# Side-chain replacements in a minibinder for S-adenosylmethionine decarboxylase proenzyme

The target is S-adenosylmethionine decarboxylase proenzyme from Negativicutes.

Target sequence: MKIIARHLTADLYNCKENKLLDMEMTVASLRRLTEEAGLHILQVDTQVIEKGHFVVLLALKEGHLALHTYTELRYAAGDIFLCDADAEPETLFKGLRSFFKPEKIRTTFLKRGDFGKAKDMKPKIKSRVAPLRRIHNTGAKVIRLLARRNRKKNF

Starting binder sequence: DEYDVYLYDEEYNDEYHAQDMTEDEITQWVIRIGDLKDSNGERAKNLKLHYDDDGDIIAAEVVDDDQ

Structure prediction before any mutation:
Amino acid sequence: MKIIARHLTADLYNCKENKLLDMEMTVASLRRLTEEAGLHILQVDTQVIEKGHFVVLLALKEGHLALHTYTELRYAAGDIFLCDADAEPETLFKGLRSFFKPEKIRTTFLKRGDFGKAKDMKPKIKSRVAPLRRIHNTGAKVIRLLARRNRKKNF
Amino acid sequence: DEYDVYLYDEEYNDEYHAQDMTEDEITQWVIRIGDLKDSNGERAKNLKLHYDDDGDIIAAEVVDDDQ
């Protein structure tokens, strides 16, 4: 019997400064997005760490969400951990795009809770694939990616 | 087989990384990220994966026979 969780980290670069300062609207956006995703908020903690930097923590029945904003860096860093194999944590950070208006989002998805089977330390990423534009025709939608097969490493 | 995955969305300048993913997990992950739809406008259910000579996955394609 295995517990499968979905864990997402997100880095939001070059966000709008006035949005990064707005803790109240950030919390309101997170509540809305979380509830729209069918998740259950148990507690919301907020803290102004210093001028231009606050943190929001959501304790969820399904896991947690954390977000830090760094206004002078125009940056927000977050993570979502959901103990639900069907959860879609990516939807939450896509929703934050409309609020923070970042120029780039970088995410890392991790499969969690697969007890006893985690092996390698870091994946190796081959040279980057050329960027792919979305194709809007009706016959095909081709998305370029690079998925490199994992290799076992001996210690 | 498991894969470490990198996807770049040029439209939004977004980078997506994933670790230790099976083909089925990659398929569902790409569908979620792109909010990909079939010809009926419903969430896509599967993708055709394209491989290079080394067995790496280099593309994913929405397949749709109802056009």

Every structure and every effect on binding described here is a computed prediction, not a measurement.

## Round 1: D4N

D4N, in the binder's first strand, leaves predicted binding about the same. Asn4 keeps the backbone hydrogen bond to target Arg148 and adds a hydrogen bond to Asn150, to no evident advantage. The starting design remains the running best.

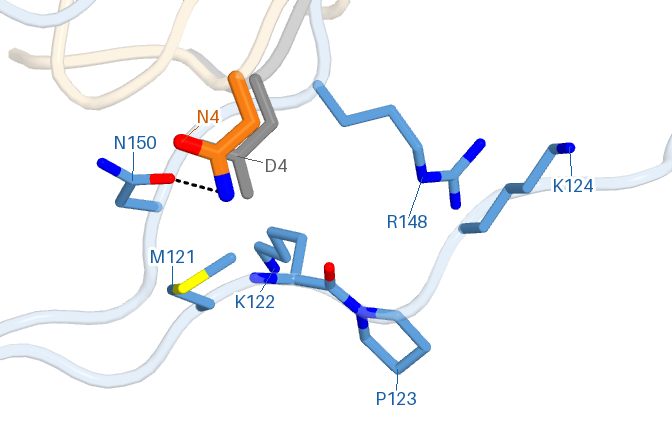
D4N near target Arg148 and Asn150, with the old side chain gray, the new one orange and target residues blue. Throughout, dashed lines are the polar contacts of just the one model drawn; some don't hold up in repeat predictions, and the text doesn't count them.

## Round 2: D20Q, I33Y, E61M

Together, D20Q, I33Y and E61M are predicted to be harmless but no improvement, and are not kept. Binder Gln20 loses a hydrogen bond to target Asn150, while helix residue Tyr33 gains packing against target Leu8 and Glu90. Met61, like the glutamate before it, rests on target Val142. Gains and losses may cancel.

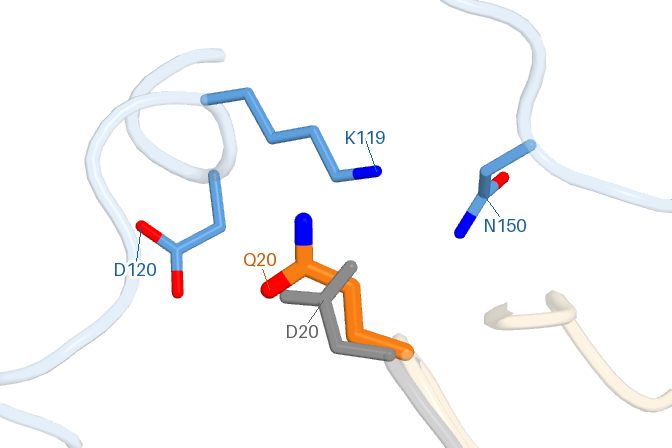
D20Q with target Lys119, Asp120 and Asn150.

## Round 3: E10S, D14S, H17T

The variant with E10S, D14S and H17T comes out ahead in the prediction and becomes the running best. In the binder's second strand, Thr17 keeps the backbone pairing with target Thr107 and Phe109 and trades histidine's packing for a hydrogen bond to Thr108. Binder Asn13 gains backbone pairing with target Ile105, while the serines give up salt bridges to target Arg133 and Arg97. Threonine suits strands and aspartate does so poorly, so better strand geometry may outweigh those losses, though no replacement is isolated.

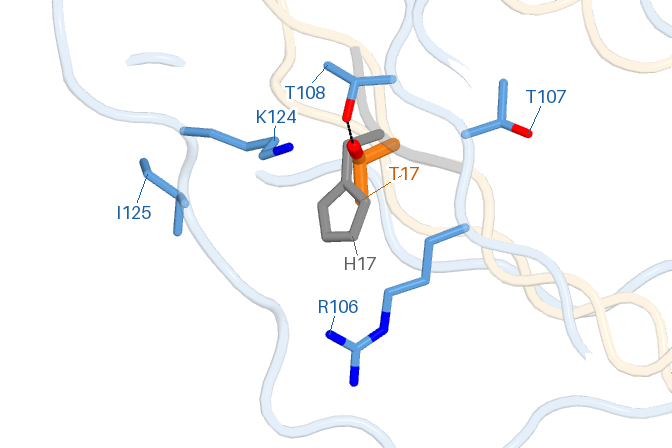
H17T with target Arg106, Thr107 and Thr108.

## Round 4: D20W

D20W, in the second strand, underperforms in silico. Trp20 lies against target Met121 and Asn150 but forfeits the hydrogen bond to Asn150. This position appears to suit a polar side chain better than a bulky ring.

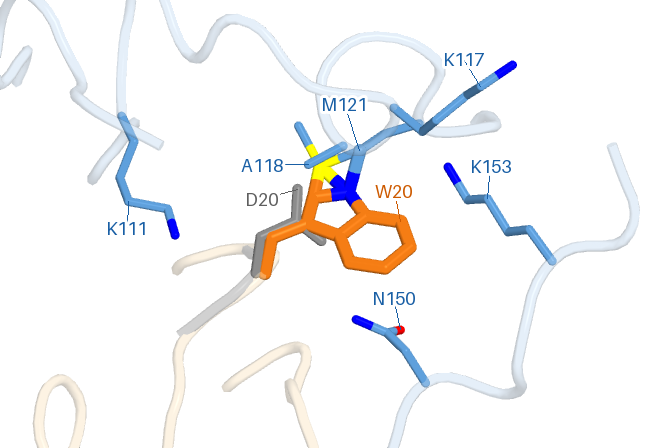
D20W with target Lys111, Met121 and Asn150.

## Round 5: D4N, Y12T, K37V

Combining D4N, Y12T and K37V gives a poorer predicted binder. In the binder's loops, Thr12 only grazes target Arg97, against which tyrosine packed, and Val37 meets target His136. D4N alone was neutral earlier, so suspicion falls on the loop replacements.

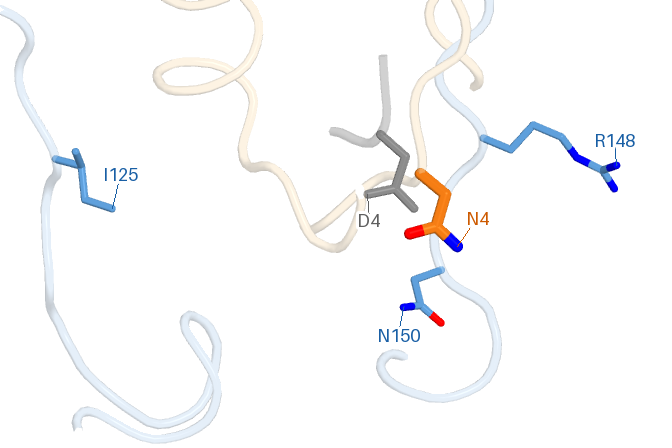
D4N with target Ile125, Arg148 and Asn150.

## Round 6: Y6E, S10P, K37V

With Y6E, S10P and K37V, the design comes out behind in the prediction. First-strand Glu6 retains its backbone bond to target Leu146, Pro10 touches target Ile135, and Val37 finds no lasting partner. These contacts do not explain the decline.

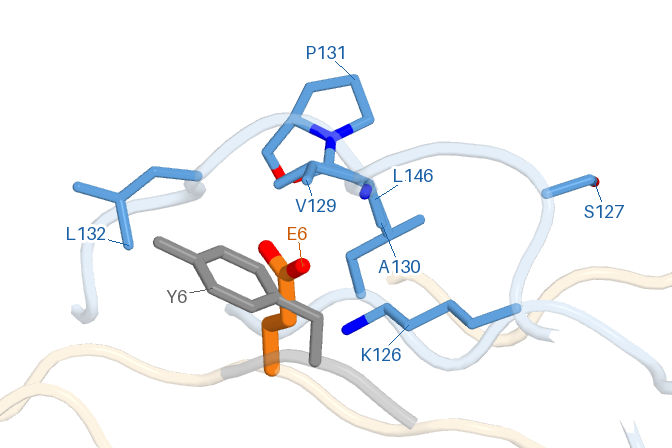
Y6E with target Lys126, Val129 and Leu146.

## Round 7: E2D, E25N, L36F

The set E2D, E25N and L36F is predicted to be severely harmful. The variant cannot be placed reliably on the target, so only the old contacts offer clues. Binder Glu2 forms salt bridges with target Lys111, Lys117 and Lys119, helix residue Glu25 also pairs with Lys111, and binder Leu36 sits against target Ile143. Shortening one acid and removing another may weaken the hold on these lysines, and phenylalanine may fit poorly, but the effects cannot be separated.

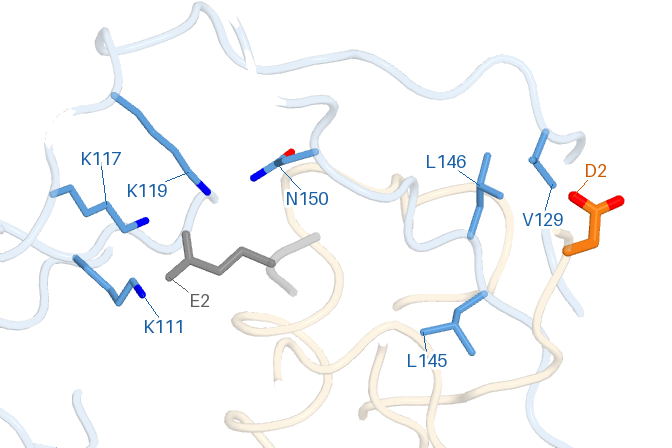
E2D, with the variant laid onto the earlier design's pose, near target Lys111, Lys117 and Lys119.

## Round 8: Y3Q, N13D, S14V

Y3Q, N13D and S14V finish level with the running best in silico and are set aside. Binder Gln3 covers target Ala147 through Arg149 as tyrosine did. In the second strand, Asp13 loses a hydrogen bond to the backbone of target Glu103, while Val14 adds packing against target Phe93, perhaps in compensation.

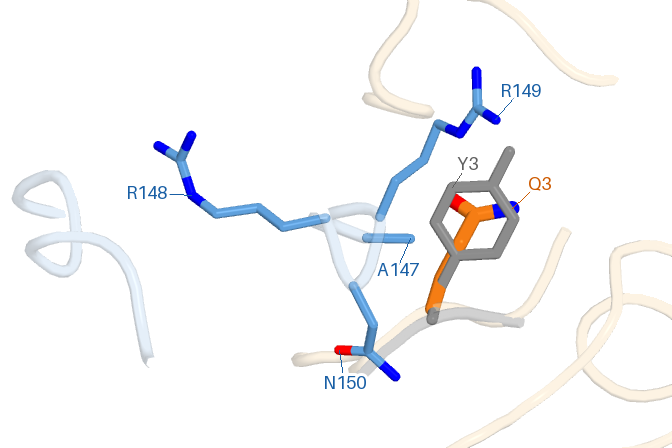
Y3Q with target Ala147, Arg148 and Arg149.

## Round 9: A59V

Predicted binding hardly changes with A59V, in the fourth strand, and it is not retained. Either side chain merely brushes target Val142 through Leu145, so the extra hydrophobic bulk seems to go unused.

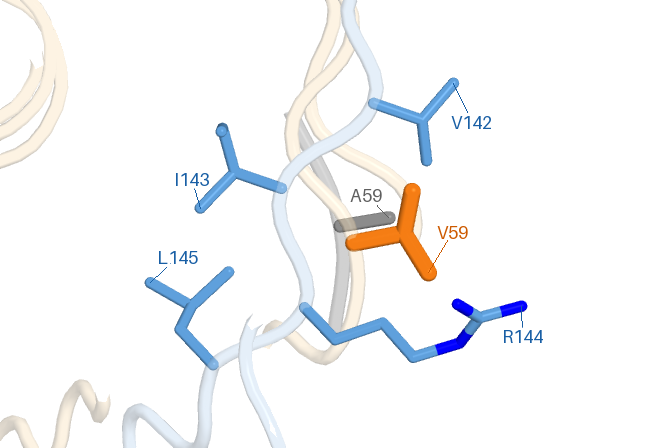
A59V beside target Val142 through Leu145.

## Round 10: S10P

S10P alone is predicted to be harmless, and the running best stands. Neither residue holds a contact with the target from this loop. In hindsight, Y6E or K37V is the likelier cause of the decline in round 6.

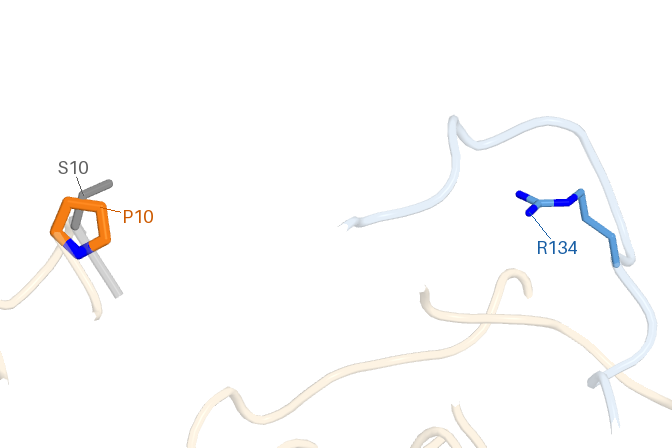
S10P with target Arg134.

## Round 11: Y16H

Y16H, in the second strand, outperforms the running best by a wide margin in silico and is carried forward. His16 preserves tyrosine's packing against target Phe93 and Thr107, but hydrogen-bonds to Thr107 instead of Arg97. Binder Ile33 also settles against target Glu90 and Phe93. The smaller polar ring plausibly secures the paired strands while letting the helix approach.

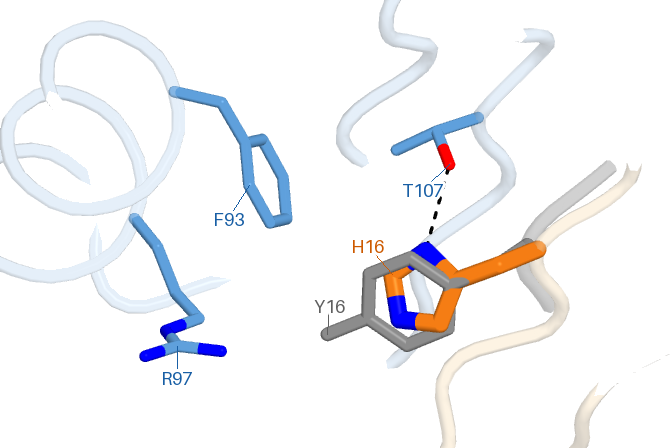
Y16H with target Phe93, Arg97 and Thr107.

## Round 12: D4N, S14D, H16Y

A far poorer predicted binder results from D4N, S14D and H16Y. Binder Tyr16 loses the packing against target Phe93 and the hydrogen bond to Thr107, and binder Asn13 no longer pairs with target Ile105. Asp14 regains its salt bridge to target Arg97 and Asn4 bonds to the backbone of target Lys122, without rescuing the design. Round 11 points to the loss of histidine, although S14D may contribute.

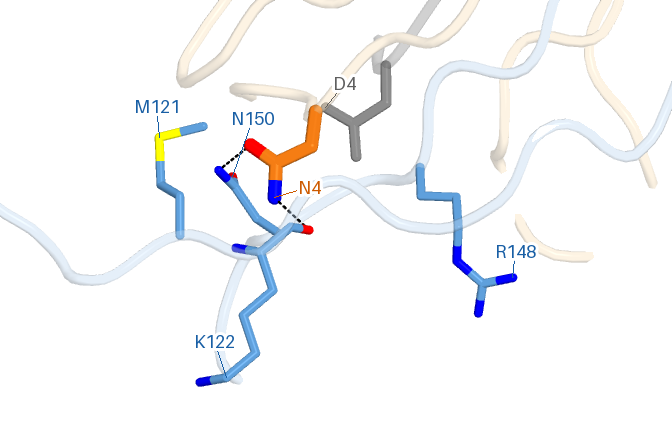
D4N with target Lys122, Arg148 and Asn150.

## Round 13: D20N, L36V, I57K

D20N, L36V and I57K make little difference to the prediction and are not adopted. Binder Asn20 keeps the hydrogen bond to target Asn150, suggesting that charge is dispensable there, and Val36 still reaches target Ile143. Fourth-strand Lys57 loses contact with target Leu145 but maintains backbone pairing with Ala147.

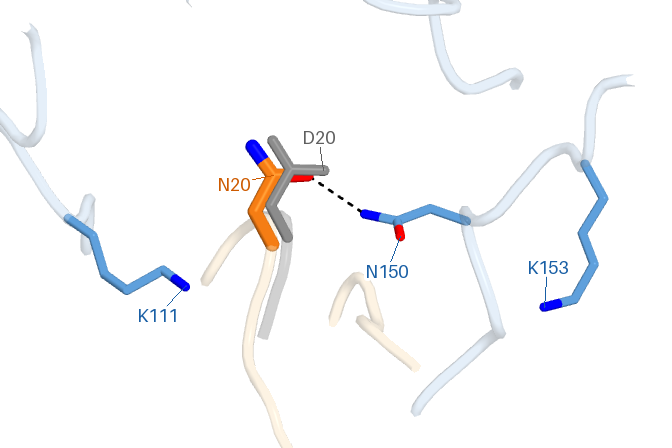
D20N with target Lys111, Asn150 and Lys153.

## Round 14: Y12T, D53E, E61L

The combination of Y12T, D53E and E61L underperforms in silico. Binder Thr12 again gives up the packing against target Arg97, loop residue Glu53 makes no stable contact, and Leu61 adds contact with target Ala140. Both variants containing Y12T fall behind, which suggests that the ring against arginine matters, though Y12T is not tested alone.

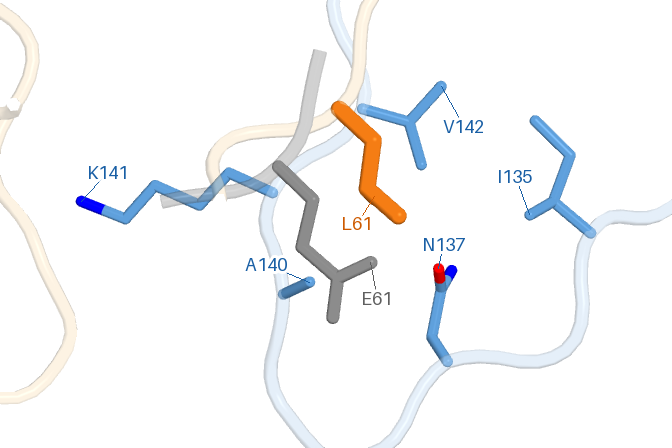
E61L with target Ala140 and Val142.

## Round 15: D56N

D56N, in the fourth strand, is predicted to be neutral and is not kept. Asn56 still lies against target Arg148 but loses the salt bridge to it and a hydrogen bond to the Arg149 backbone. These polar contacts apparently add little.

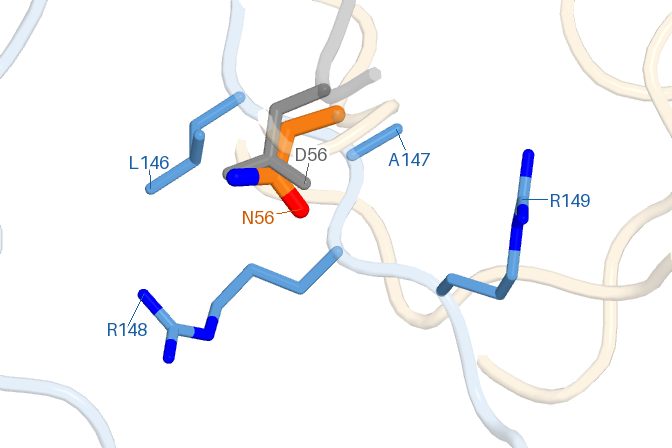
D56N with target Arg148 and Arg149.

## Round 16: G34L, K48N, D64Y

G34L, K48N and D64Y are jointly predicted to be helpful, and all enter the running best. Helix residue Leu34 reaches target Ile143, where glycine offered no side chain. Loop residue Tyr64 packs against target Lys141 in place of binder Val62, while third-strand Asn48 has no stable target contact. Added nonpolar packing is a reasonable explanation, but the credit belongs to the set.

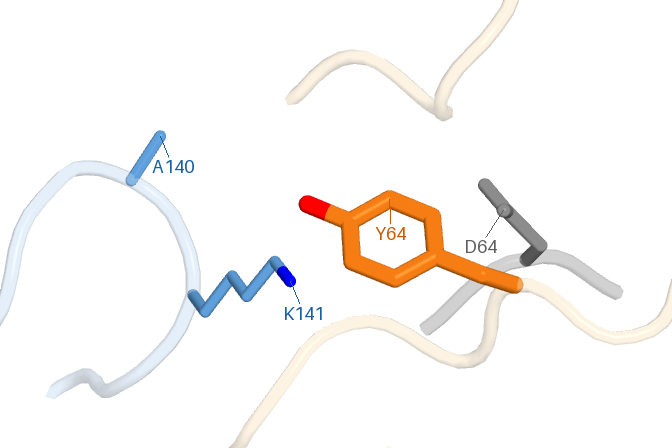
D64Y with target Ala140 and Lys141.

## Round 17: M21F

M21F, in the second strand, comes out behind in the prediction. Phe21 touches target Lys111 as well as Phe109, but binder Ala18 loses contact with Phe109 and binder His16 no longer packs against target Thr107. Despite new contacts elsewhere, the rigid ring may unsettle a strand that flexible methionine accommodates.

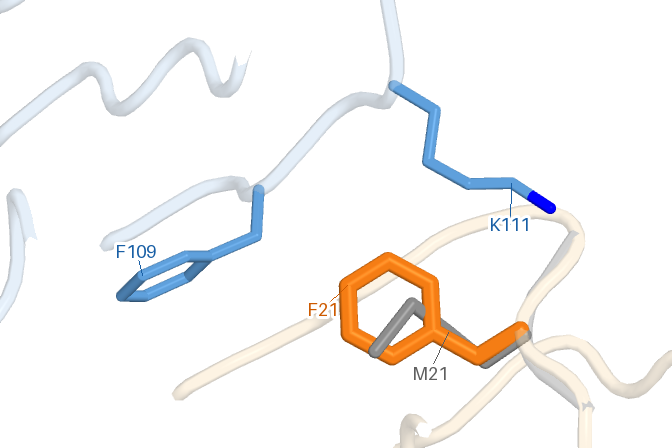
M21F, with the old binder laid onto the new pose, beside target Phe109 and Lys111.

## What the target wants from a binder

The overall best is the design from round 16, a far better predicted binder than the start, with a confidently modelled interface. It carries E10S, D14S, Y16H, H17T, G34L, K48N and D64Y.

Final binder sequence: DEYDVYLYDSEYNSEHTAQDMTEDEITQWVIRILDLKDSNGERAKNLNLHYDDDGDIIAAEVVYDDQ

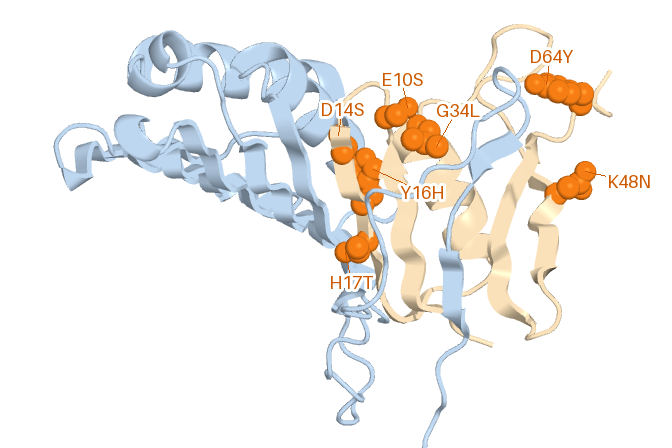
The final complex, with the target pale blue, the binder pale orange and side chains that differ from the start as orange spheres.

The predictions favor backbone pairing along two target segments: the binder's second strand with Ile105 through Phe109, and its first and fourth strands with Ile143 through Arg148. The clearest side-chain preference is histidine at binder position 16, packing against target Phe93 and hydrogen-bonding to Thr107. Nearby, the favored binder has an aromatic Tyr12, small polar Ser14 and Thr17, a polar residue at 20 and flexible Met21. It also covers target Ile143 with aliphatic residues at 34 and 36, meets target Lys141 with Tyr64, and offers Glu2 and Glu25 to target Lys111, although support for these comes from combined replacements.

The predictions disfavor tyrosine at binder position 16, tryptophan at 20, phenylalanine at 21, and the combination of E2D, E25N and L36F. Several salt bridges prove dispensable, and extra contacts alone do not ensure better predicted binding.